Walking an 83-residue minibinder across peptide deformylase, one mutant at a time

The surface this binder covers is mostly greasy and rather flat: prolines, isoleucines, a phenylalanine and small residues, with a few charged and polar groups around the edge. It belongs to peptide deformylase from Acetobacter syzygii, an enzyme that removes the formyl group from the start of newly made bacterial proteins. Everything below, structures and rankings alike, came out of computation; nothing was tested at the bench, so whether any of these designs really binds is unknown.

Target sequence: MTVQPIIFFPDQRLKQICAPVIEFDNALRTLTVDLLDTLRAAPGIGITAPHIGINQRVVLLDLPQSNMPEIYINPEITWLSDNKKQNEEGSISMPGISAPVERSVTIRFCYTDLYGKEHTEEADGLRSICLQHEIDQLNGIFWIQRLSALRRTRLLTRYKNI
Starting binder: SELEEIRRRARAIIEGMPPEERRLYARALEIIARSRGLVGQYNLRNFLRHLERIRRAREGGEDPPASEVSRRWYRRLARAADR

This is the structural model for those sequences.
């Protein structure tokens, strides 16, 4: 159980498409424990393996209304609702910076759990927003790429002055 | 209130830290405590838990886990807020 170094934007590792998890072993379990420790030390509500520089398709959410941290291995969105909403987003890799991002209100997705069992689920609300954000990160899409060019330019000007 | 109690407990832990860390974590508390809503309150509770882990490690004569990693993160948080 250790807090891991977070990689910070504009590190090129945040642009990588992550490899699927093949083996559901003790190394995977150690990774998820390290992700949780790192997330809670920030703090934040969502983290992926690439946020600590590990090129694997692992998402962890630690949401206020959940009883337990939620772990999603190899998650994939299979359907996005047409109904969309703007929500304030930020990243553990860009501390103190946030902006409104448009996301689908409801998604359907599949994933594998820590035991290698496959699931298909529907998510809405905060969970839907977080899954879209974090799955983007597994695909090398950092959240600011979802902003308009104008909003992204203004945000990057603020960030450079940090 | 619960939030004010969390803030008081966090300040007490921070005041027991070395001077460099004291300033840093006090600033982090100010920034995190400004957040509103369910996510903001949850982050404040988790910040307190992180401080408690640091305190317990030091009381046990151990180095806090990854404290330099956390300090780098909080320095970036503080720089963003100081604008």

Two binder helices do most of the work. In the starting model, helix 3 ran past the target's Pro43, Ile45, Asp62 and Pro64, using Leu38, Val39, Tyr42 and Asn43. Helix 4 lay over the target's Val3, Pro5, Ile6, Phe8, Ile92 and Pro95, with Trp73 at its centre and Ala66, Val69, Arg76 and Leu77 around it. The binder's C-terminal end reached the target's Asn161 and Ile162. Each mutant below was built on the running best, meaning the best predicted design up to that point.

1. The first mutant carried W73R, in the middle of helix 4. Trp73 lay against the target's Ile6, Phe8, Ala42, Ile92 and Pro95, and its side chain hydrogen-bonded to the backbone of Ile92. The mutant was a far poorer predicted binder, so the starting design remained the running best. The model did not settle on a reliable placement, so there are no new contacts to read for Arg73. A likely reason is that a charged side chain replaced a broad aromatic one on a greasy patch.

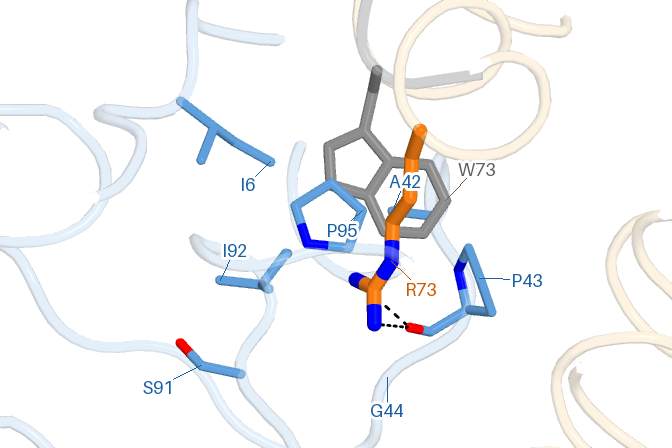
Close-up of W73R, with the old side chain in gray, the new one in orange and the target's Ile6, Ala42, Pro43, Gly44, Ser91, Ile92 and Pro95 in blue. These views use one predicted model apiece and draw its polar contacts as dashes; the text follows the consensus of the predictions, so the two can differ.

2. Next came L77F, one helical turn further along helix 4. Leu77 touched only the target's Pro95. This mutant was predicted to bind better and became the running best. Phe77 kept Pro95 and added the target's Pro43 and Gly96. Elsewhere, the binder's Arg53 formed a salt bridge with the target's Asp37, and Asn43 hydrogen-bonded to the backbone of Gly44. The larger, flat aromatic ring probably covered more of this nonpolar surface than leucine could.

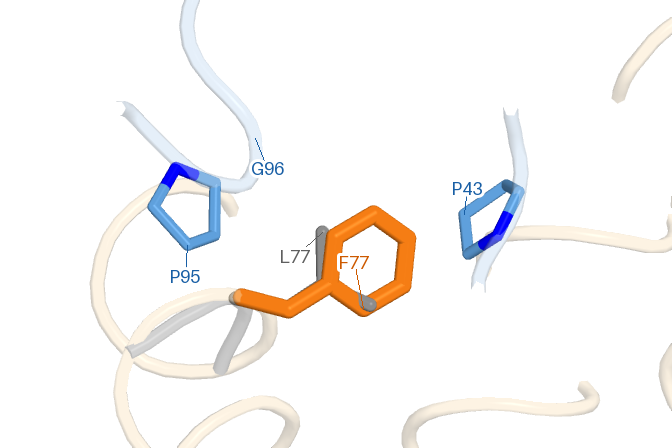
Close-up of L77F with the target's Pro43, Pro95 and Gly96.

3. Two mutations came together here: I32T in helix 2 and Y42H in helix 3. Ile32 rested on the target's Pro43, while Tyr42 hydrogen-bonded to Asp62 and lay against Asp62 and Pro64. The double mutant was predicted to bind worse and was dropped. Thr32 kept only a faint contact with Pro43. His42 held on to Asp62 and Pro64 and even added a hydrogen bond to the backbone of Asp62, yet Val39 lost its contact with Pro64. Swapping a greasy side chain for a smaller, more polar one beside Pro43 may have hurt, but the pair cannot be separated.

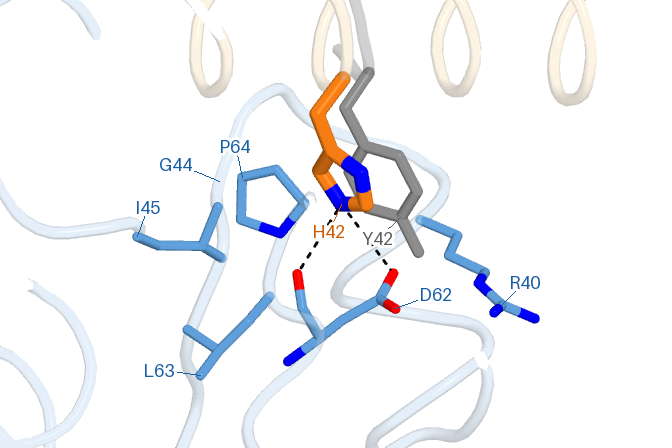
Close-up of Y42H with the target's Arg40, Gly44, Ile45, Asp62, Leu63 and Pro64.

4. R79K changed a residue near the end of helix 4, where Arg79 lay along the target's Ile162. The mutant was predicted to bind about as well as the running best, which stayed in place. Lys79 made the same contact with Ile162. Both side chains are long and positively charged, which probably explains why the exchange mattered so little.

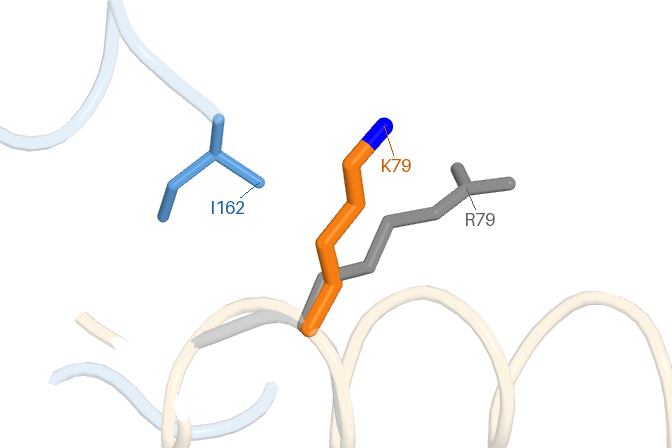
Close-up of R79K with the target's Ile162.

5. F77E returned to helix 4 at the position where Phe77 touched the target's Pro43, Pro95 and Gly96. The result was a far poorer predicted binder, and Phe77 was kept. Glu77 still reached Pro95 and Gly96 but lost Pro43, and the salt bridge between the binder's Arg53 and the target's Asp37 disappeared as well. The likeliest problem is a negative charge set against a nonpolar surface.

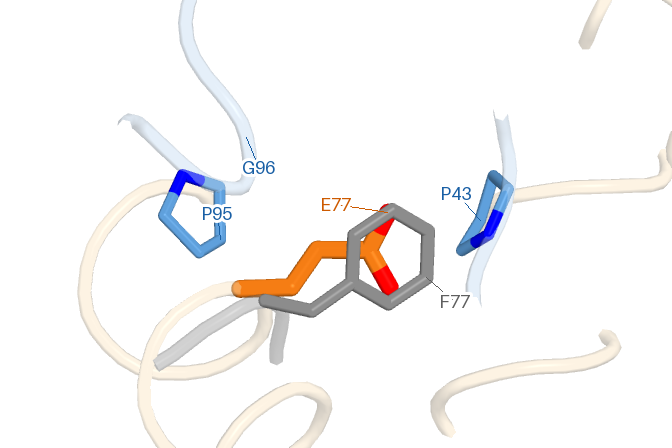
Close-up of F77E with the target's Pro43, Pro95 and Gly96.

6. A66G sat near the start of helix 4, where the small methyl group of Ala66 met the target's Val3. It was predicted to bind worse, so the running best did not change. Gly66 was left with only faint contacts to Thr2 and Val3, although the neighbouring Pro65 of the binder now touched Thr2. Glycine has no side chain to offer Val3 and also makes helices more flexible; either could contribute.

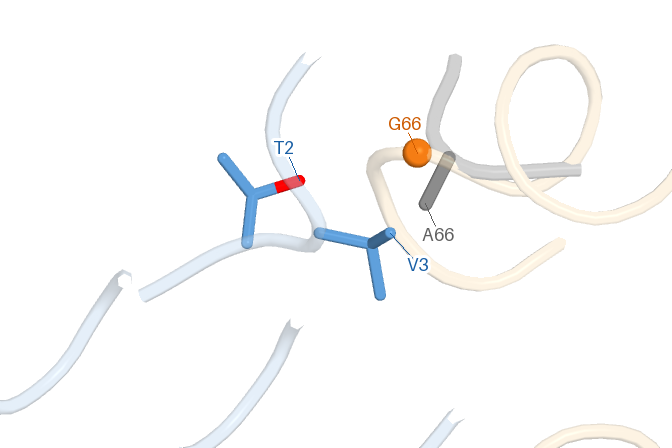
Close-up of A66G with the target's Thr2 and Val3.

7. This mutant combined R79F and R83E at the C-terminal end of the binder. Arg79 lay on the target's Ile162, and Arg83, in the final loop, made light contact with Arg158, Asn161 and Ile162. The pair made a poorer predicted binder and was not carried forward. Neither Phe79 nor Glu83 held a stable contact with the target. Losing both contacts at this edge probably accounts for the drop, though the share of each mutation is unknown.

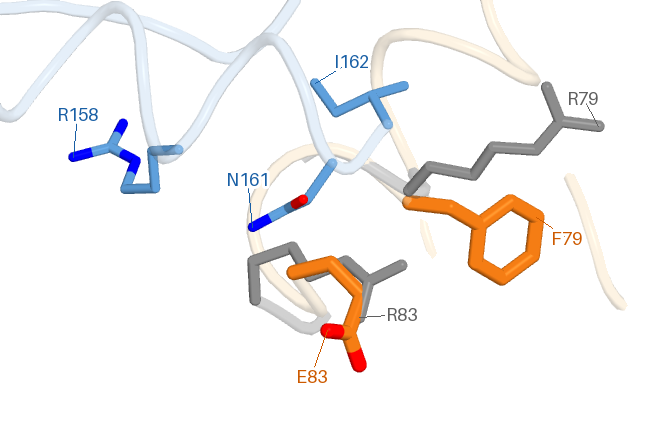
Close-up of R79F and R83E with the target's Arg158, Asn161 and Ile162.

8. N46P in helix 3 was paired with R76L in helix 4. Asn46 lay against the target's Arg40; Arg76 touched Phe8 and Pro95 and hydrogen-bonded to Tyr159. The double mutant was predicted to bind far worse, leaving the running best as it was. Leu76 kept Phe8 and Pro95 but could not make the hydrogen bond, while Pro46 only grazed Pro43. The whole binder also moved on the target, and Ile32, Leu38 and Val39 lost proline contacts. Proline tends to disrupt a helix, which may be part of the story, but the two mutations were not tested apart.

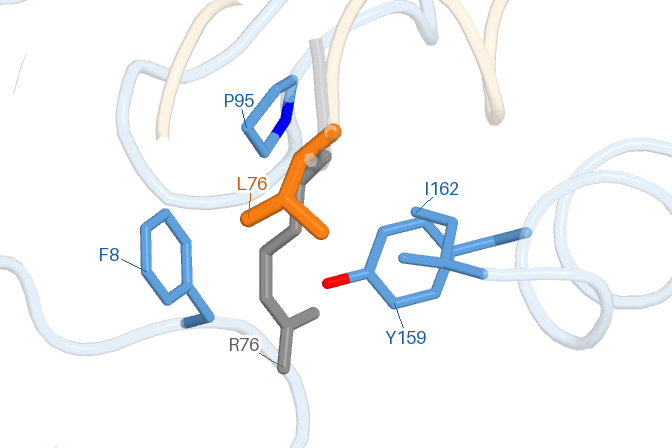
Close-up of R76L with the target's Phe8, Pro95, Tyr159 and Ile162.

9. Y42V in helix 3 and Y74R in helix 4 were made together. Tyr42 hydrogen-bonded to the target's Asp62 and lay on Asp62 and Pro64. Tyr74 hydrogen-bonded to the backbone of Ala41 and rested on Pro43. The pair gave a far poorer predicted binder and was set aside. With no trustworthy placement in the model, new contacts cannot be described for either residue. Two aromatic rings were lost at once from a surface rich in proline, a plausible cause that cannot be divided between them.

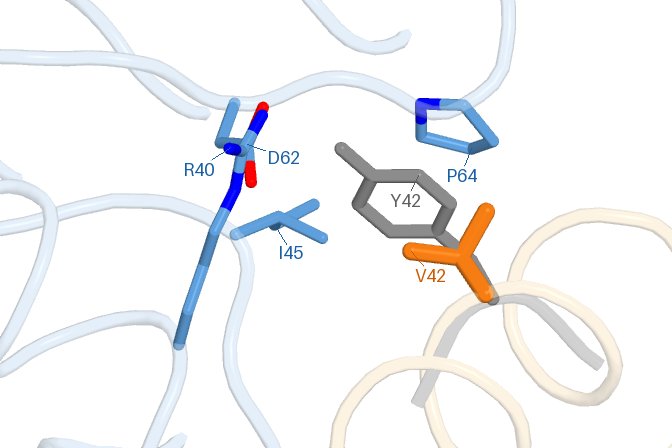
Close-up of Y42V, laid onto the earlier design's pose, with the target's Arg40, Ile45, Asp62 and Pro64.

10. Y42F tested the same helix 3 position alone, removing just the hydroxyl group from Tyr42, which hydrogen-bonded to the target's Asp62 and touched Asp62 and Pro64. It was predicted to bind about equally well, and the running best kept its tyrosine. Phe42 gave up the hydrogen bond, stayed on Asp62 and Pro64, and added Ile45. The extra greasy contact may have offset the lost polar one.

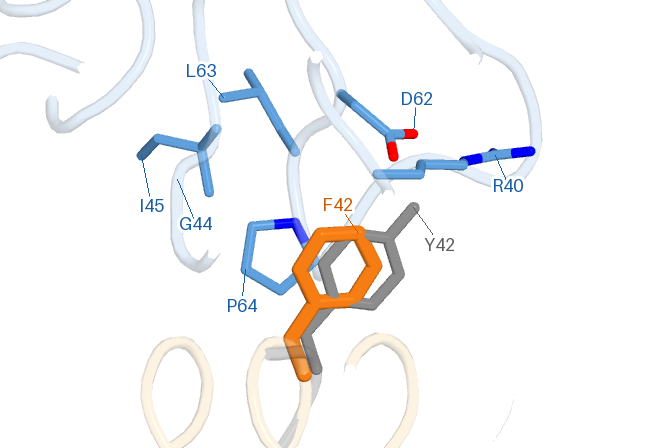
Close-up of Y42F with the target's Arg40, Gly44, Ile45, Asp62, Leu63 and Pro64.

11. N46D was a small change in size in the middle of helix 3, where Asn46 touched the target's Arg40. The mutant was a far poorer predicted binder and went no further. Asp46 had no lasting contact with the target, the binder settled in a different position, and its Arg53 ended up near the target's Arg40, positive beside positive. That repulsion may have added to the penalty. Simple charge pairing would have favored aspartate near Arg40, so the contacts do not explain why the binder moved.

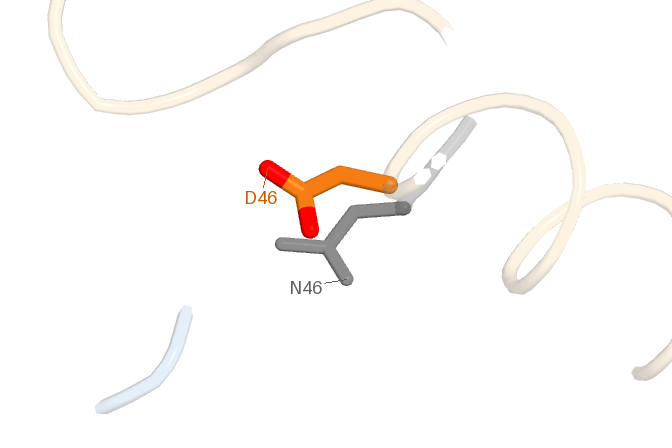
Close-up of N46D, with the old binder laid onto the new pose and no target residue close enough to be drawn.

12. Y74W enlarged the aromatic side chain in helix 4. Tyr74 hydrogen-bonded to the backbone of the target's Ala41 and lay on Pro43. The larger residue was predicted to bind worse, so tyrosine stayed. Trp74 kept both interactions and added Ala42, but Ile32 lost Pro43, and Leu38 and Val39 lost Pro64. The bulkier ring may have pushed neighbouring parts of the binder away from the surface.

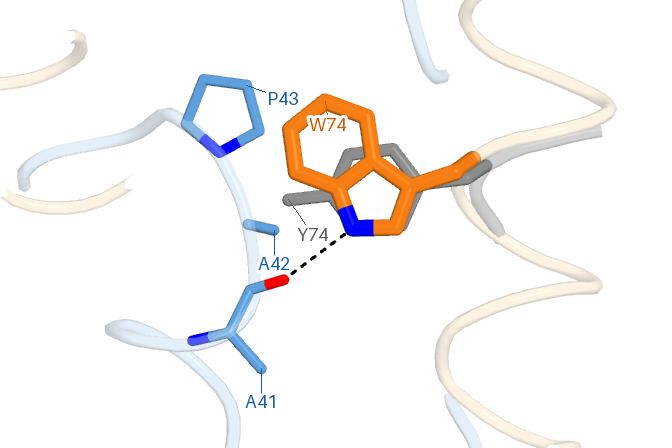
Close-up of Y74W with the target's Ala41, Ala42 and Pro43.

13. H50D in helix 3 came with R83Y in the last loop. His50 rested on the target's Ala41, and Arg83 made only light contact with Arg158, Asn161 and Ile162. This mutant was predicted to bind far worse, and neither mutation was kept. The model gave no dependable placement, hence no new contacts to report. A negative charge facing nonpolar Ala41 is one possible cause, but R83Y could also have contributed.

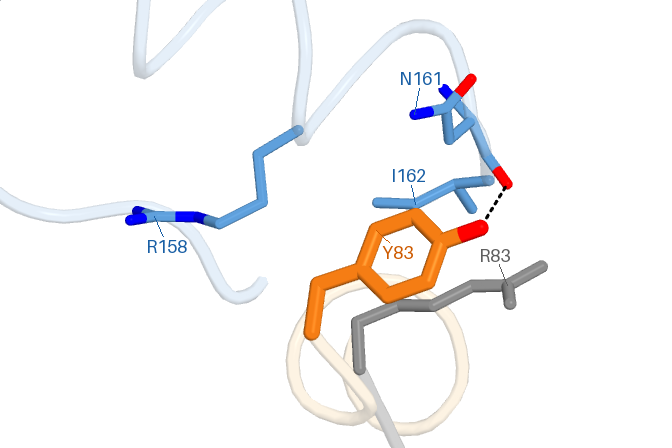
Close-up of R83Y with the target's Arg158, Asn161 and Ile162.

14. P64Y, in the loop just before helix 4, was combined with R83Q at the C-terminus. Pro64 had no stable contact with the target, and Arg83 only brushed Arg158, Asn161 and Ile162. The double mutant was a far better predicted binder and became the running best. Gln83 now lay firmly against Arg158 and Asn161, while Tyr64 still did not touch the target in any lasting way. Replacing a positive charge near Arg158 with a neutral polar group may have helped, but the contacts do not reveal what P64Y contributed, and the gain belongs to the pair.

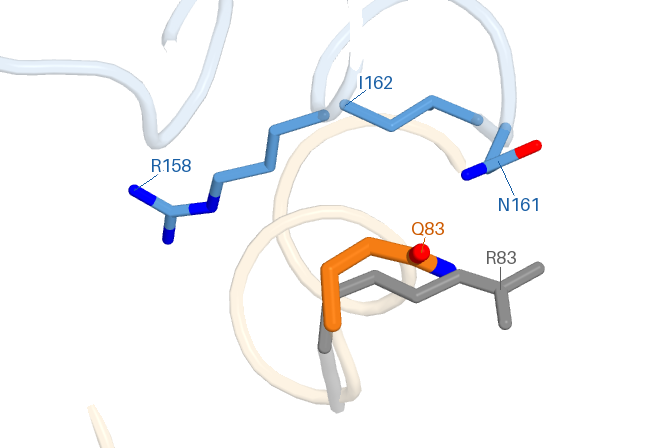
Close-up of R83Q with the target's Arg158, Asn161 and Ile162.

15. Y42A in helix 3 was joined by S67L in helix 4. Tyr42 again hydrogen-bonded to the target's Asp62 and touched Asp62 and Pro64; Ser67 had no stable target contact. The mutant was predicted to bind far worse, and the running best was unchanged. Ala42 met Ile45, Pro64 and Leu126 but lost Asp62 entirely, Val39 lost Ile45, and Asn43 lost Pro43. Leu67 made no lasting contact either. Shrinking a large aromatic residue to a methyl group probably left surface uncovered, although S67L may also have done harm.

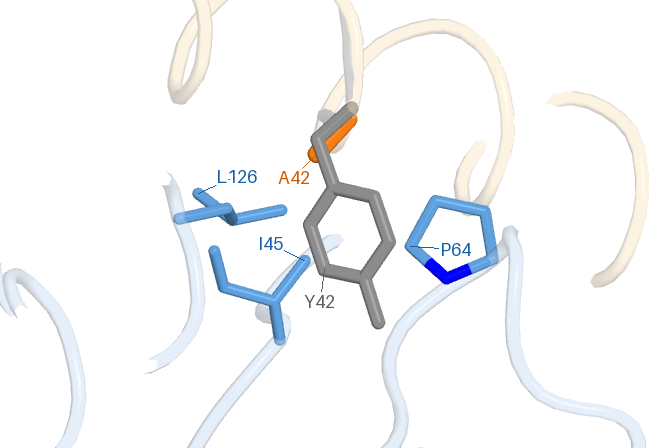
Close-up of Y42A, with the old binder laid onto the new pose and the target's Ile45, Pro64 and Leu126.

16. L38P altered helix 3 where Leu38 touched the target's Pro64 and Gln65. It was predicted to bind about as well as the running best, and leucine was retained. Pro38 kept Pro64 and let go of Gln65. Both side chains are nonpolar, so the surviving contact with Pro64 may have been enough.

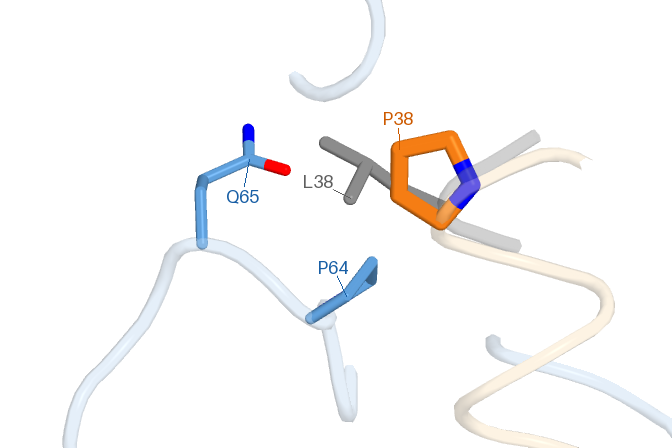
Close-up of L38P with the target's Pro64 and Gln65.

17. Y74Q replaced the helix 4 tyrosine that hydrogen-bonded to the backbone of the target's Ala41 and lay on Pro43. The mutant was a far poorer predicted binder, and Tyr74 was kept. No reliable placement emerged, so the fate of those contacts is unknown. Glutamine can hydrogen-bond but has no aromatic ring to lay on Pro43, which is the probable weakness.

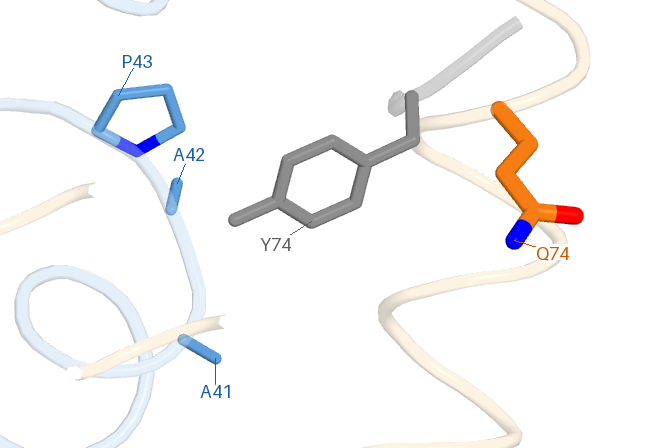
Close-up of Y74Q with the target's Ala41, Ala42 and Pro43.

18. V69L added a little length to a helix 4 side chain. Val69 fitted against the target's Val3 and Pro5. The mutant was predicted to bind far worse, so valine stayed. Leu69 kept Pro5 but lost Val3, and Gln83, at the far end of the helix, lost Arg158. The longer side chain may have fitted poorly here, though so large a drop is more than these contacts explain.

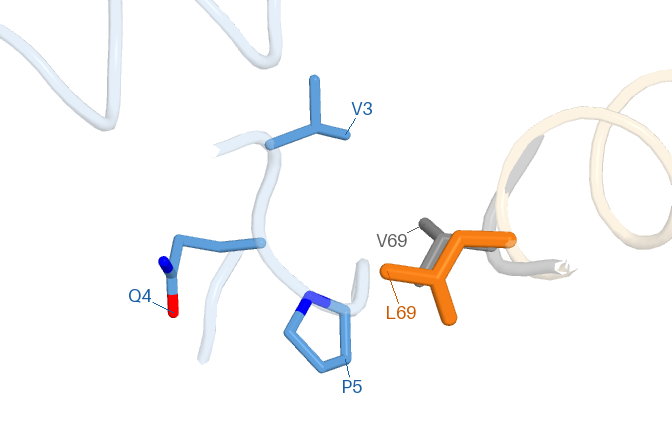
Close-up of V69L with the target's Val3, Gln4 and Pro5.

The overall best was therefore the mutant from paragraph 14, which carried L77F, P64Y and R83Q relative to the start and was a far better predicted binder than the starting design.

Final binder: SELEEIRRRARAIIEGMPPEERRLYARALEIIARSRGLVGQYNLRNFLRHLERIRRAREGGEDYPASEVSRRWYRRFARAADQ

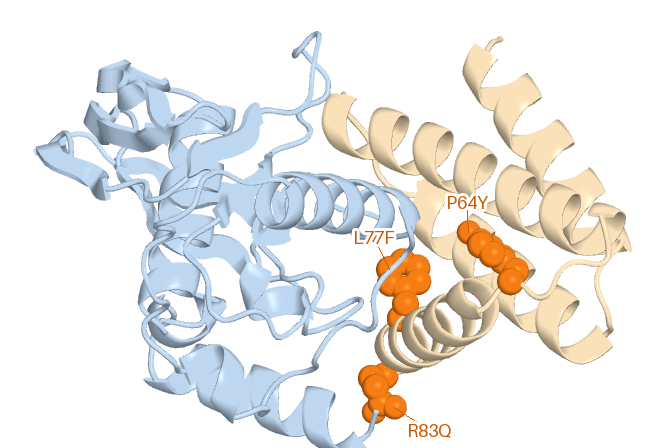
The whole final complex, with the target in pale blue, the binder in pale orange and the side chains that differ from the start as orange spheres.

What does this target want from a binder? The predictions favor a greasy, aromatic helix 4. Position 73 carries the centre and favors tryptophan over arginine. Position 77 favors phenylalanine, with leucine weaker and glutamate much worse, against Pro43, Pro95 and Gly96. Position 74 favors tyrosine: a ring for Pro43 plus a hydrogen bond to the backbone of Ala41. Tryptophan was too much there and glutamine far worse. Near Val3 and Pro5, small nonpolar residues are favored, alanine at 66 and valine at 69; neither trimming the first nor lengthening the second paid off.

On helix 3, position 42 accepts tyrosine or phenylalanine, so the hydroxyl group looks dispensable. Histidine, valine and alanine all did worse there, but always alongside a second mutation. Position 38 tolerates leucine or proline, while position 46 is best left as asparagine, for reasons the contacts do not make clear. At the C-terminal edge, arginine and lysine served equally at 79, and glutamine at 83 came with the largest predicted gain, shared with P64Y. The thing to avoid is charge facing the proline-rich centre, as W73R and F77E suggest most clearly.